Tuning a minibinder against HxlR

Our target is the HTH-type transcriptional activator HxlR, from Enterobacterales.

Here is its sequence: MELSDEQKEKFAAICSALSDEDDGLKREVLTHTGNRWSLSIIYALGTRGPLRHAELGRALAGVTQRMLTRTLRHLERDGLISRHDYQQKYPHPHVEYQLTPIGEGILLNMLPMWEWILSNAAAIRDSRERFGND

And here is the minibinder we start from: MKNMTIQEQVDVIMGDSKIQDFVKWIDQNGPEGKDDPEYKKLYKNFEAYKEYLSDDDFEEVFKILQE

The predicted pose of the binder on its target:
Amino acid sequence: MELSDEQKEKFAAICSALSDEDDGLKREVLTHTGNRWSLSIIYALGTRGPLRHAELGRALAGVTQRMLTRTLRHLERDGLISRHDYQQKYPHPHVEYQLTPIGEGILLNMLPMWEWILSNAAAIRDSRERFGND
Amino acid sequence: MKNMTIQEQVDVIMGDSKIQDFVKWIDQNGPEGKDDPEYKKLYKNFEAYKEYLSDDDFEEVFKILQE
């Protein structure tokens, strides 16, 4: 395989940008695309629109309240989702979440990567088995 | 709320920002922090739901929030 000059320039720019970053922001944002709960939340919001905390909990089979709260907090911190507190009075609270334009961008851009991973999953599994770690 | 299932009660309560803060605190600090003033403040927000729940439901909901 031989990369084009344009591809080489793009990869060099990416590597340079990752080397210049001292807080790991770009890598941390990328981890959401491989985190089971983050991916499921992004997908649910992208396909269904704004959802309440409870609706997300039901969409994420097996998630605990602690894990859902943690995951939502991290996605909100990174600007992938926005949280809207409608400030309804006790005992009728109403918080909703929705995907931001940044979150929409990640959803759309992670699709081809996951399609490639799924297409190659068997080959990767076979490679692991042949490696022979016990 | 007393006519709801446990999960329906949790669903309602977790829509409350103050309860989300309580769950976040428990997640970060564990149940061993119950003597901390911040825990006590956040617990009072959860305790306010006690009048809308049976005693048994209140305890079961509390158990779920800590899972």

Every structure we discuss is a computer model, and every binding outcome is predicted rather than measured.

Our first variant makes two changes in the binder, N45A in helix 3 and L65M in helix 4. N45 only grazes the target's Y90, and L65 brushes its Q65 and R66. Together, the changes are predicted to weaken binding. The model cannot place this variant reliably, and we cannot say which change is responsible. The starting design remains our best so far, which I'll call the incumbent.

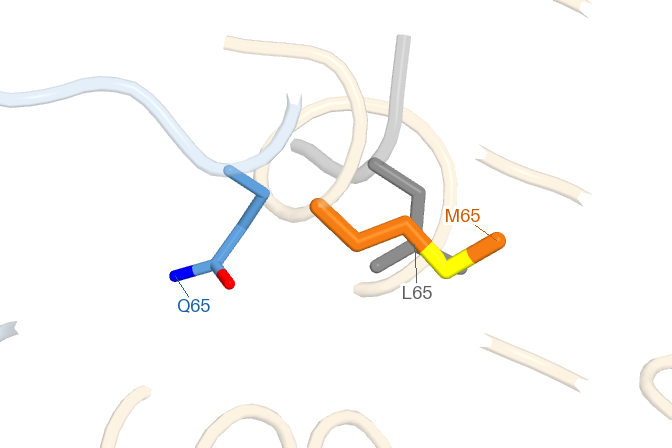
Here is L65M beside target Q65, overlaid on the earlier pose, with the old side chain gray, the new one orange and the target blue. Each close-up shows one of several predicted models, with close polar atoms joined by dashes; the text goes by what most predictions agree on, which may be fewer bonds.

Next comes N45K alone, putting a positive charge where asparagine skims the target's Y90. Predicted binding under N45K is impaired. No dependable pose emerges, and so faint an original contact does little to explain the loss.

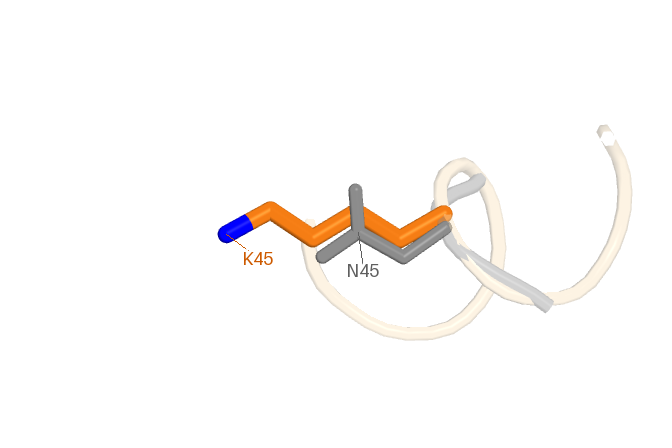
N45K is overlaid on the earlier pose, with no target residue near enough to draw.

Now we pair D11S with E67D. The binder's D11, in helix 1, rests on the target's A54 and forms a salt bridge with its R58, while E67, at the binder's tail, hardly reaches target T64 and R66. The prediction: a worse binder, with an uncertain placement. Serine has no charge to offer R58, which may matter, though the tail changes too.

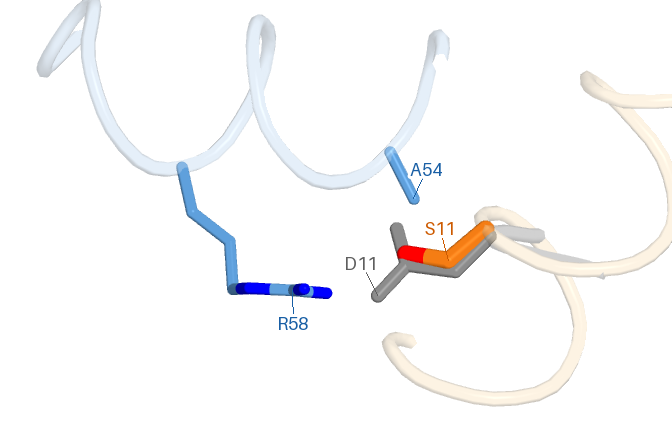
D11S appears on the earlier pose with target A54 and R58.

In helix 3, Y49R replaces a binder tyrosine that lies against the target's Y90. The modelling suggests that this loosens binding relative to the incumbent. We have no trustworthy contacts for the arginine, but a flexible, charged chain is plausibly a poor substitute where two aromatic residues meet.

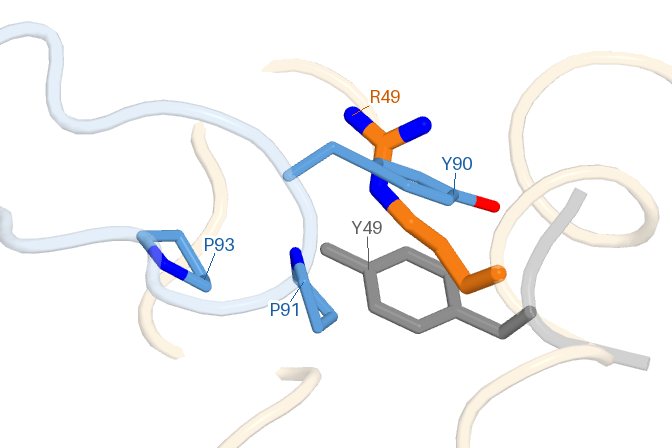
Y49R is laid onto the earlier pose near target Y90, P91 and P93.

The next variant combines D11V with V23Y. D11, remember, meets target A54 and R58, and V23, in helix 2, nestles against target R66 and T69. This form is predicted to perform worse than the incumbent, and its position is unresolved. The lost charge, crowding by the much larger tyrosine, or both could be responsible.

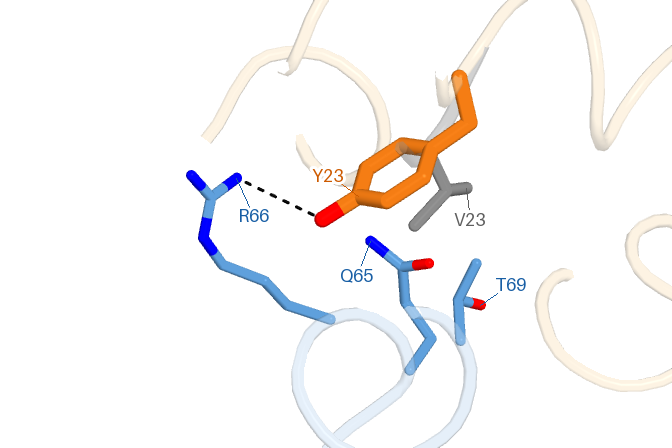
We see V23Y with target Q65, R66 and T69.

One turn along helix 2, we try D27W. This binder aspartate leans on the target's R66 and makes salt bridges with both R66 and R70. Given D27W, the model expects diminished binding. It offers no reliable pose, but I would infer that a bulky, neutral ring cannot replace an acid between two arginines.

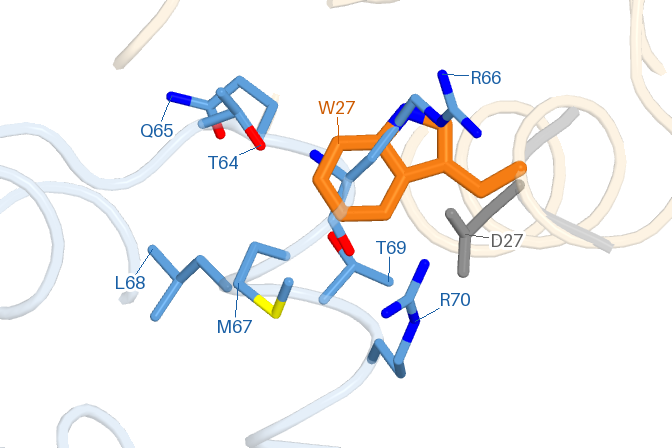
D27W sits on the earlier pose beside the target stretch from T64 to R70.

D27N changes the same arginine-bridging residue to an amide of nearly identical shape. This is predicted to weaken binding, again without a settled pose. Asparagine keeps the size and can still form hydrogen bonds, so the comparison points toward the negative charge as what matters.

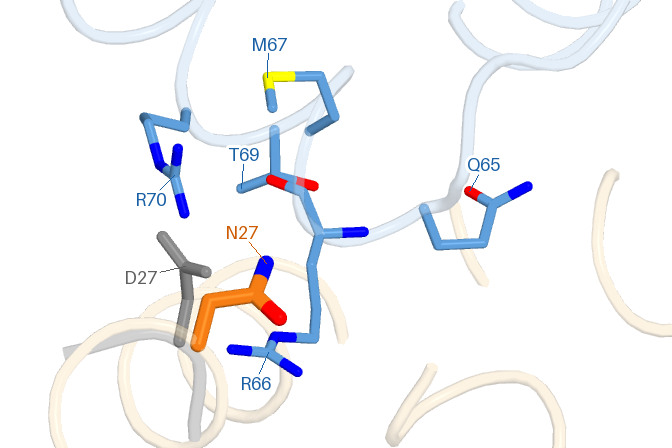
D27N is overlaid on the earlier pose, with target residues including R66, T69 and R70.

We move to the loop after the binder's first helix, where D16 touches the target's P93, and make D16I. Computed binding is impaired, and the isoleucine cannot be placed with confidence. The proline contact doesn't explain this. Perhaps aspartate supports the turn into helix 2 better than a branched hydrophobic residue does.

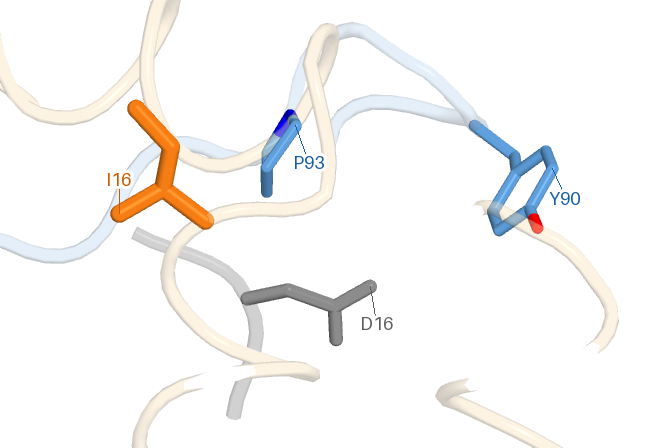
D16I is shown on the earlier pose with target Y90 and P93.

With D27L, we put a hydrophobic side chain in place of the acid that pairs with target R66 and R70. The model's verdict: a worse binder. The arrangement is uncertain, but leucine can form neither salt bridge, which is the likely cost.

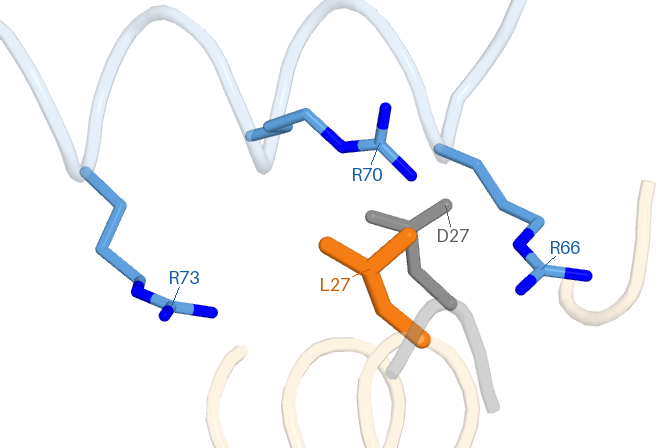
Here is D27L with target R66, R70 and R73.

Now take D11Y with E67V. These remove two binder acids, one engaging target A54 and R58, the other just skirting target T64 and R66. The modelling suggests looser binding than the incumbent's, with no convincing pose. Losing the R58 salt bridge would fit all three D11 replacements, although each comes with a second change.

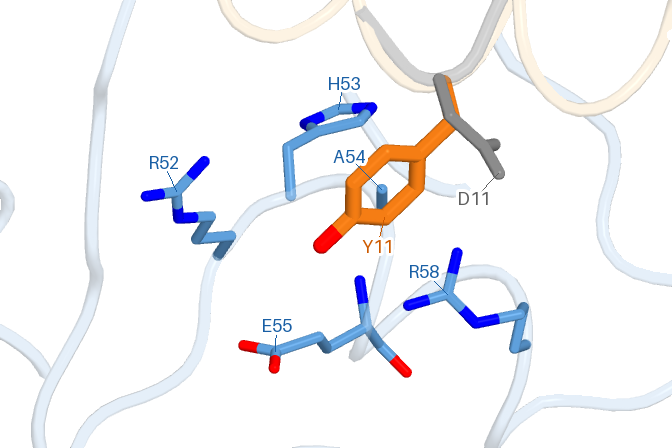
D11Y lies on the earlier pose among target R52, H53, A54, E55 and R58.

At the end of helix 1 we try G15Y. The binder's glycine makes a backbone-to-backbone hydrogen bond with the target's V95. The tyrosine form is predicted to do worse than the incumbent. Its placement is doubtful, so I can only suggest that a large ring is hard to accommodate where the backbones approach so closely.

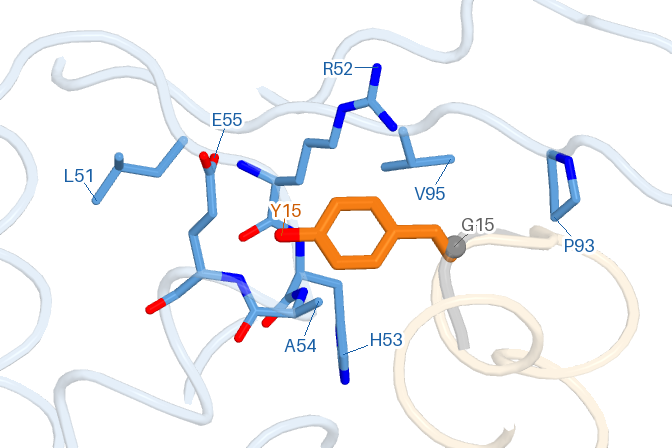
G15Y is set on the earlier pose, with target neighbours including R52, H53, P93 and V95.

D27T gives us a small hydroxyl-bearing residue in place of the binder's link to target R66 and R70. Here the model expects diminished binding and finds no secure placement. Aromatic, amide, aliphatic and hydroxyl side chains have now all lost ground here, most simply explained by the missing charge. Our incumbent is still the starting design.

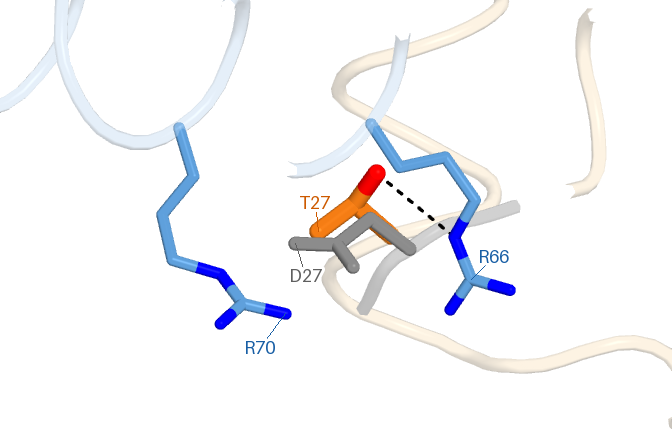
D27T is drawn with target R66 and R70.

Next we combine K24I with Q66K. The binder's K24, in helix 2, lies against the target's R73, positive charge beside positive charge. Q66, in helix 4, has a backbone hydrogen bond to target R66. These changes are predicted to strengthen binding greatly, and both go forward in our new incumbent.

I24 now packs against target T69, R70 and R73, and the binder's Q20 gains contact with T69. K66 keeps the backbone bond. The likely explanation is that isoleucine removes a repulsion while offering a nonpolar surface to the arginines' hydrocarbon stems. But neither change is tested alone, so we cannot assign the credit.

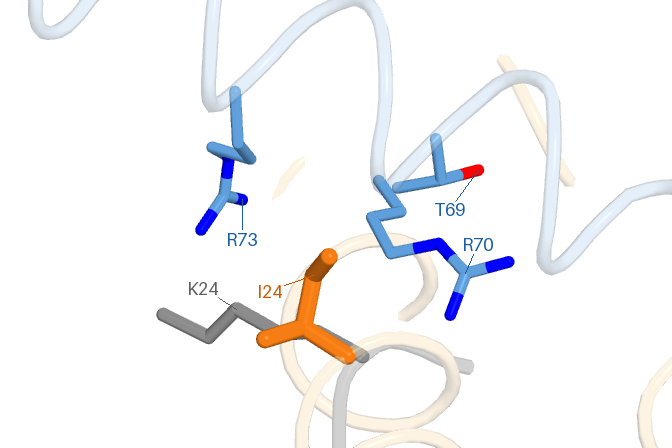
We see K24I with target T69, R70 and R73.

On this new background, E67Q neutralizes the side chain of the binder's last residue, which only brushes target T64 and R66. Predicted binding is essentially preserved. Glutamine makes the same marginal contacts, and elsewhere the binder's V12 settles against target P93. The side-chain charge appears dispensable, but with no clear gain we keep the incumbent.

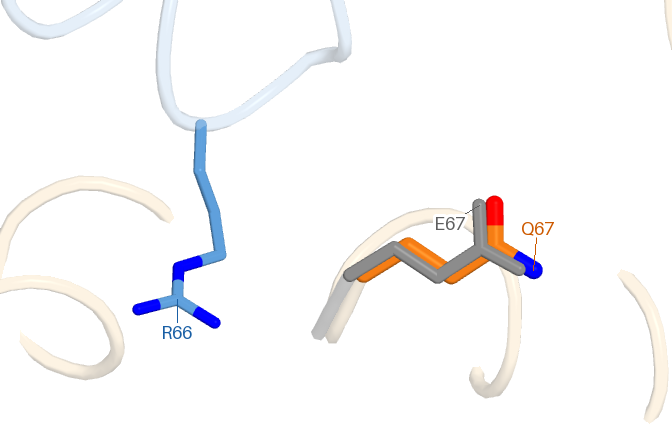
E67Q is shown beside target R66.

E67Y puts an aromatic ring at that same position, on the fringe of target T64 and R66. The prediction: a far worse binder. Tyrosine still scarcely touches those residues. Elsewhere, binder V12 gains contact with target P93, while binder D27 loses its packing against target R70. That loss may contribute, given how sensitive D27 seems, but the local contacts don't explain so large a drop. We keep E67.

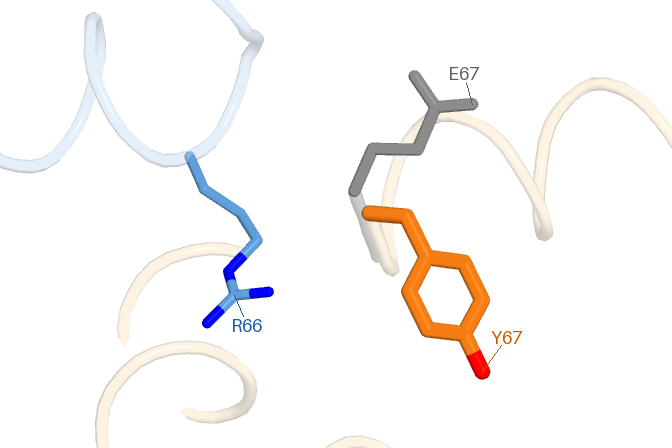
E67Y is shown beside target R66.

Back in helix 2, I24Y replaces the isoleucine resting on target T69, R70 and R73. The modelled complex suggests that this tightens binding, and the variant becomes the incumbent.

Y24 lies against R70 and R73, but no longer T69. Nearby, binder D21 gains a salt bridge with target R83, and packing against T69 is picked up by binder V23 and given up by Q20. A tyrosine ring can interact favorably with arginine's flat, positively charged tip, so it may suit this patch better than isoleucine. The neighbouring adjustments may help as well.

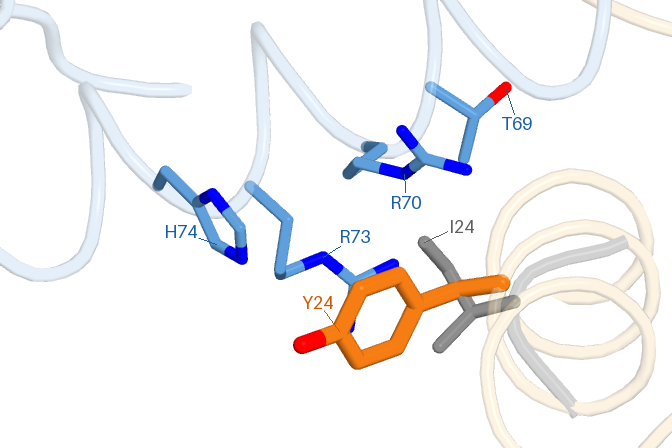
Here is I24Y with target T69, R70, R73 and H74.

Now consider G15D with K66M. Both of the old binder residues make backbone hydrogen bonds, G15 to target V95 and K66 to target R66. This form is predicted to perform on a par with the incumbent, so neither change is kept.

Both backbone bonds survive, and D15 adds packing against target R52, P93 and H94, plus a salt bridge with R52. So position 15 can hold a side chain, yet extra contacts need not improve predicted binding. Their benefit might be offset by the cost of taking an acid out of water, or by the methionine change.

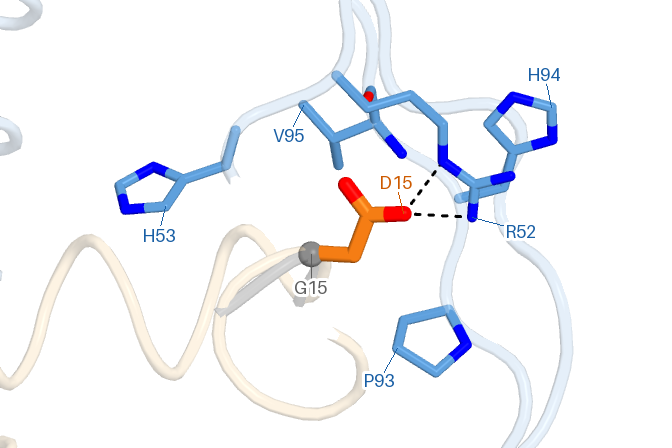
G15D appears with target R52, H53, P93, H94 and V95.

Our best design overall therefore carries K24Y and Q66K relative to the start. It is predicted to bind far better, and its interface is modelled with confidence.

Here is its sequence: MKNMTIQEQVDVIMGDSKIQDFVYWIDQNGPEGKDDPEYKKLYKNFEAYKEYLSDDDFEEVFKILKE

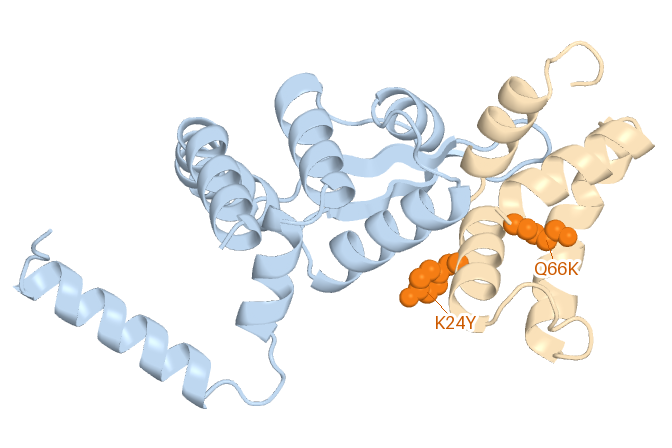
In the whole complex, the target is pale blue and the binder pale orange, with side chains that differ from the start as orange spheres.

So what does this target want? Above all, the predictions favor a helix 2 that complements its arginines. That means an acid at binder position 27 for target R66 and R70, and an uncharged packing residue at 24, with tyrosine the best of those tried. Binder D21 pairs with target R73 and R83, while S17 and Q20 supply hydrogen bonds, though these three go untested.

On either side, the favored design keeps binder D11 facing target R58, the backbone bond from position 15 to target V95, aspartate at 16, and the aromatic Y49 and Y52 against target Y90 and P91. The predictions argue against neutralizing D27, and against tyrosine at 15 or 67, isoleucine at 16, lysine at 45 and arginine at 49. More tentatively, since the evidence comes from paired changes, they favor holding on to the acid at 11 and keeping positive charge away from position 24.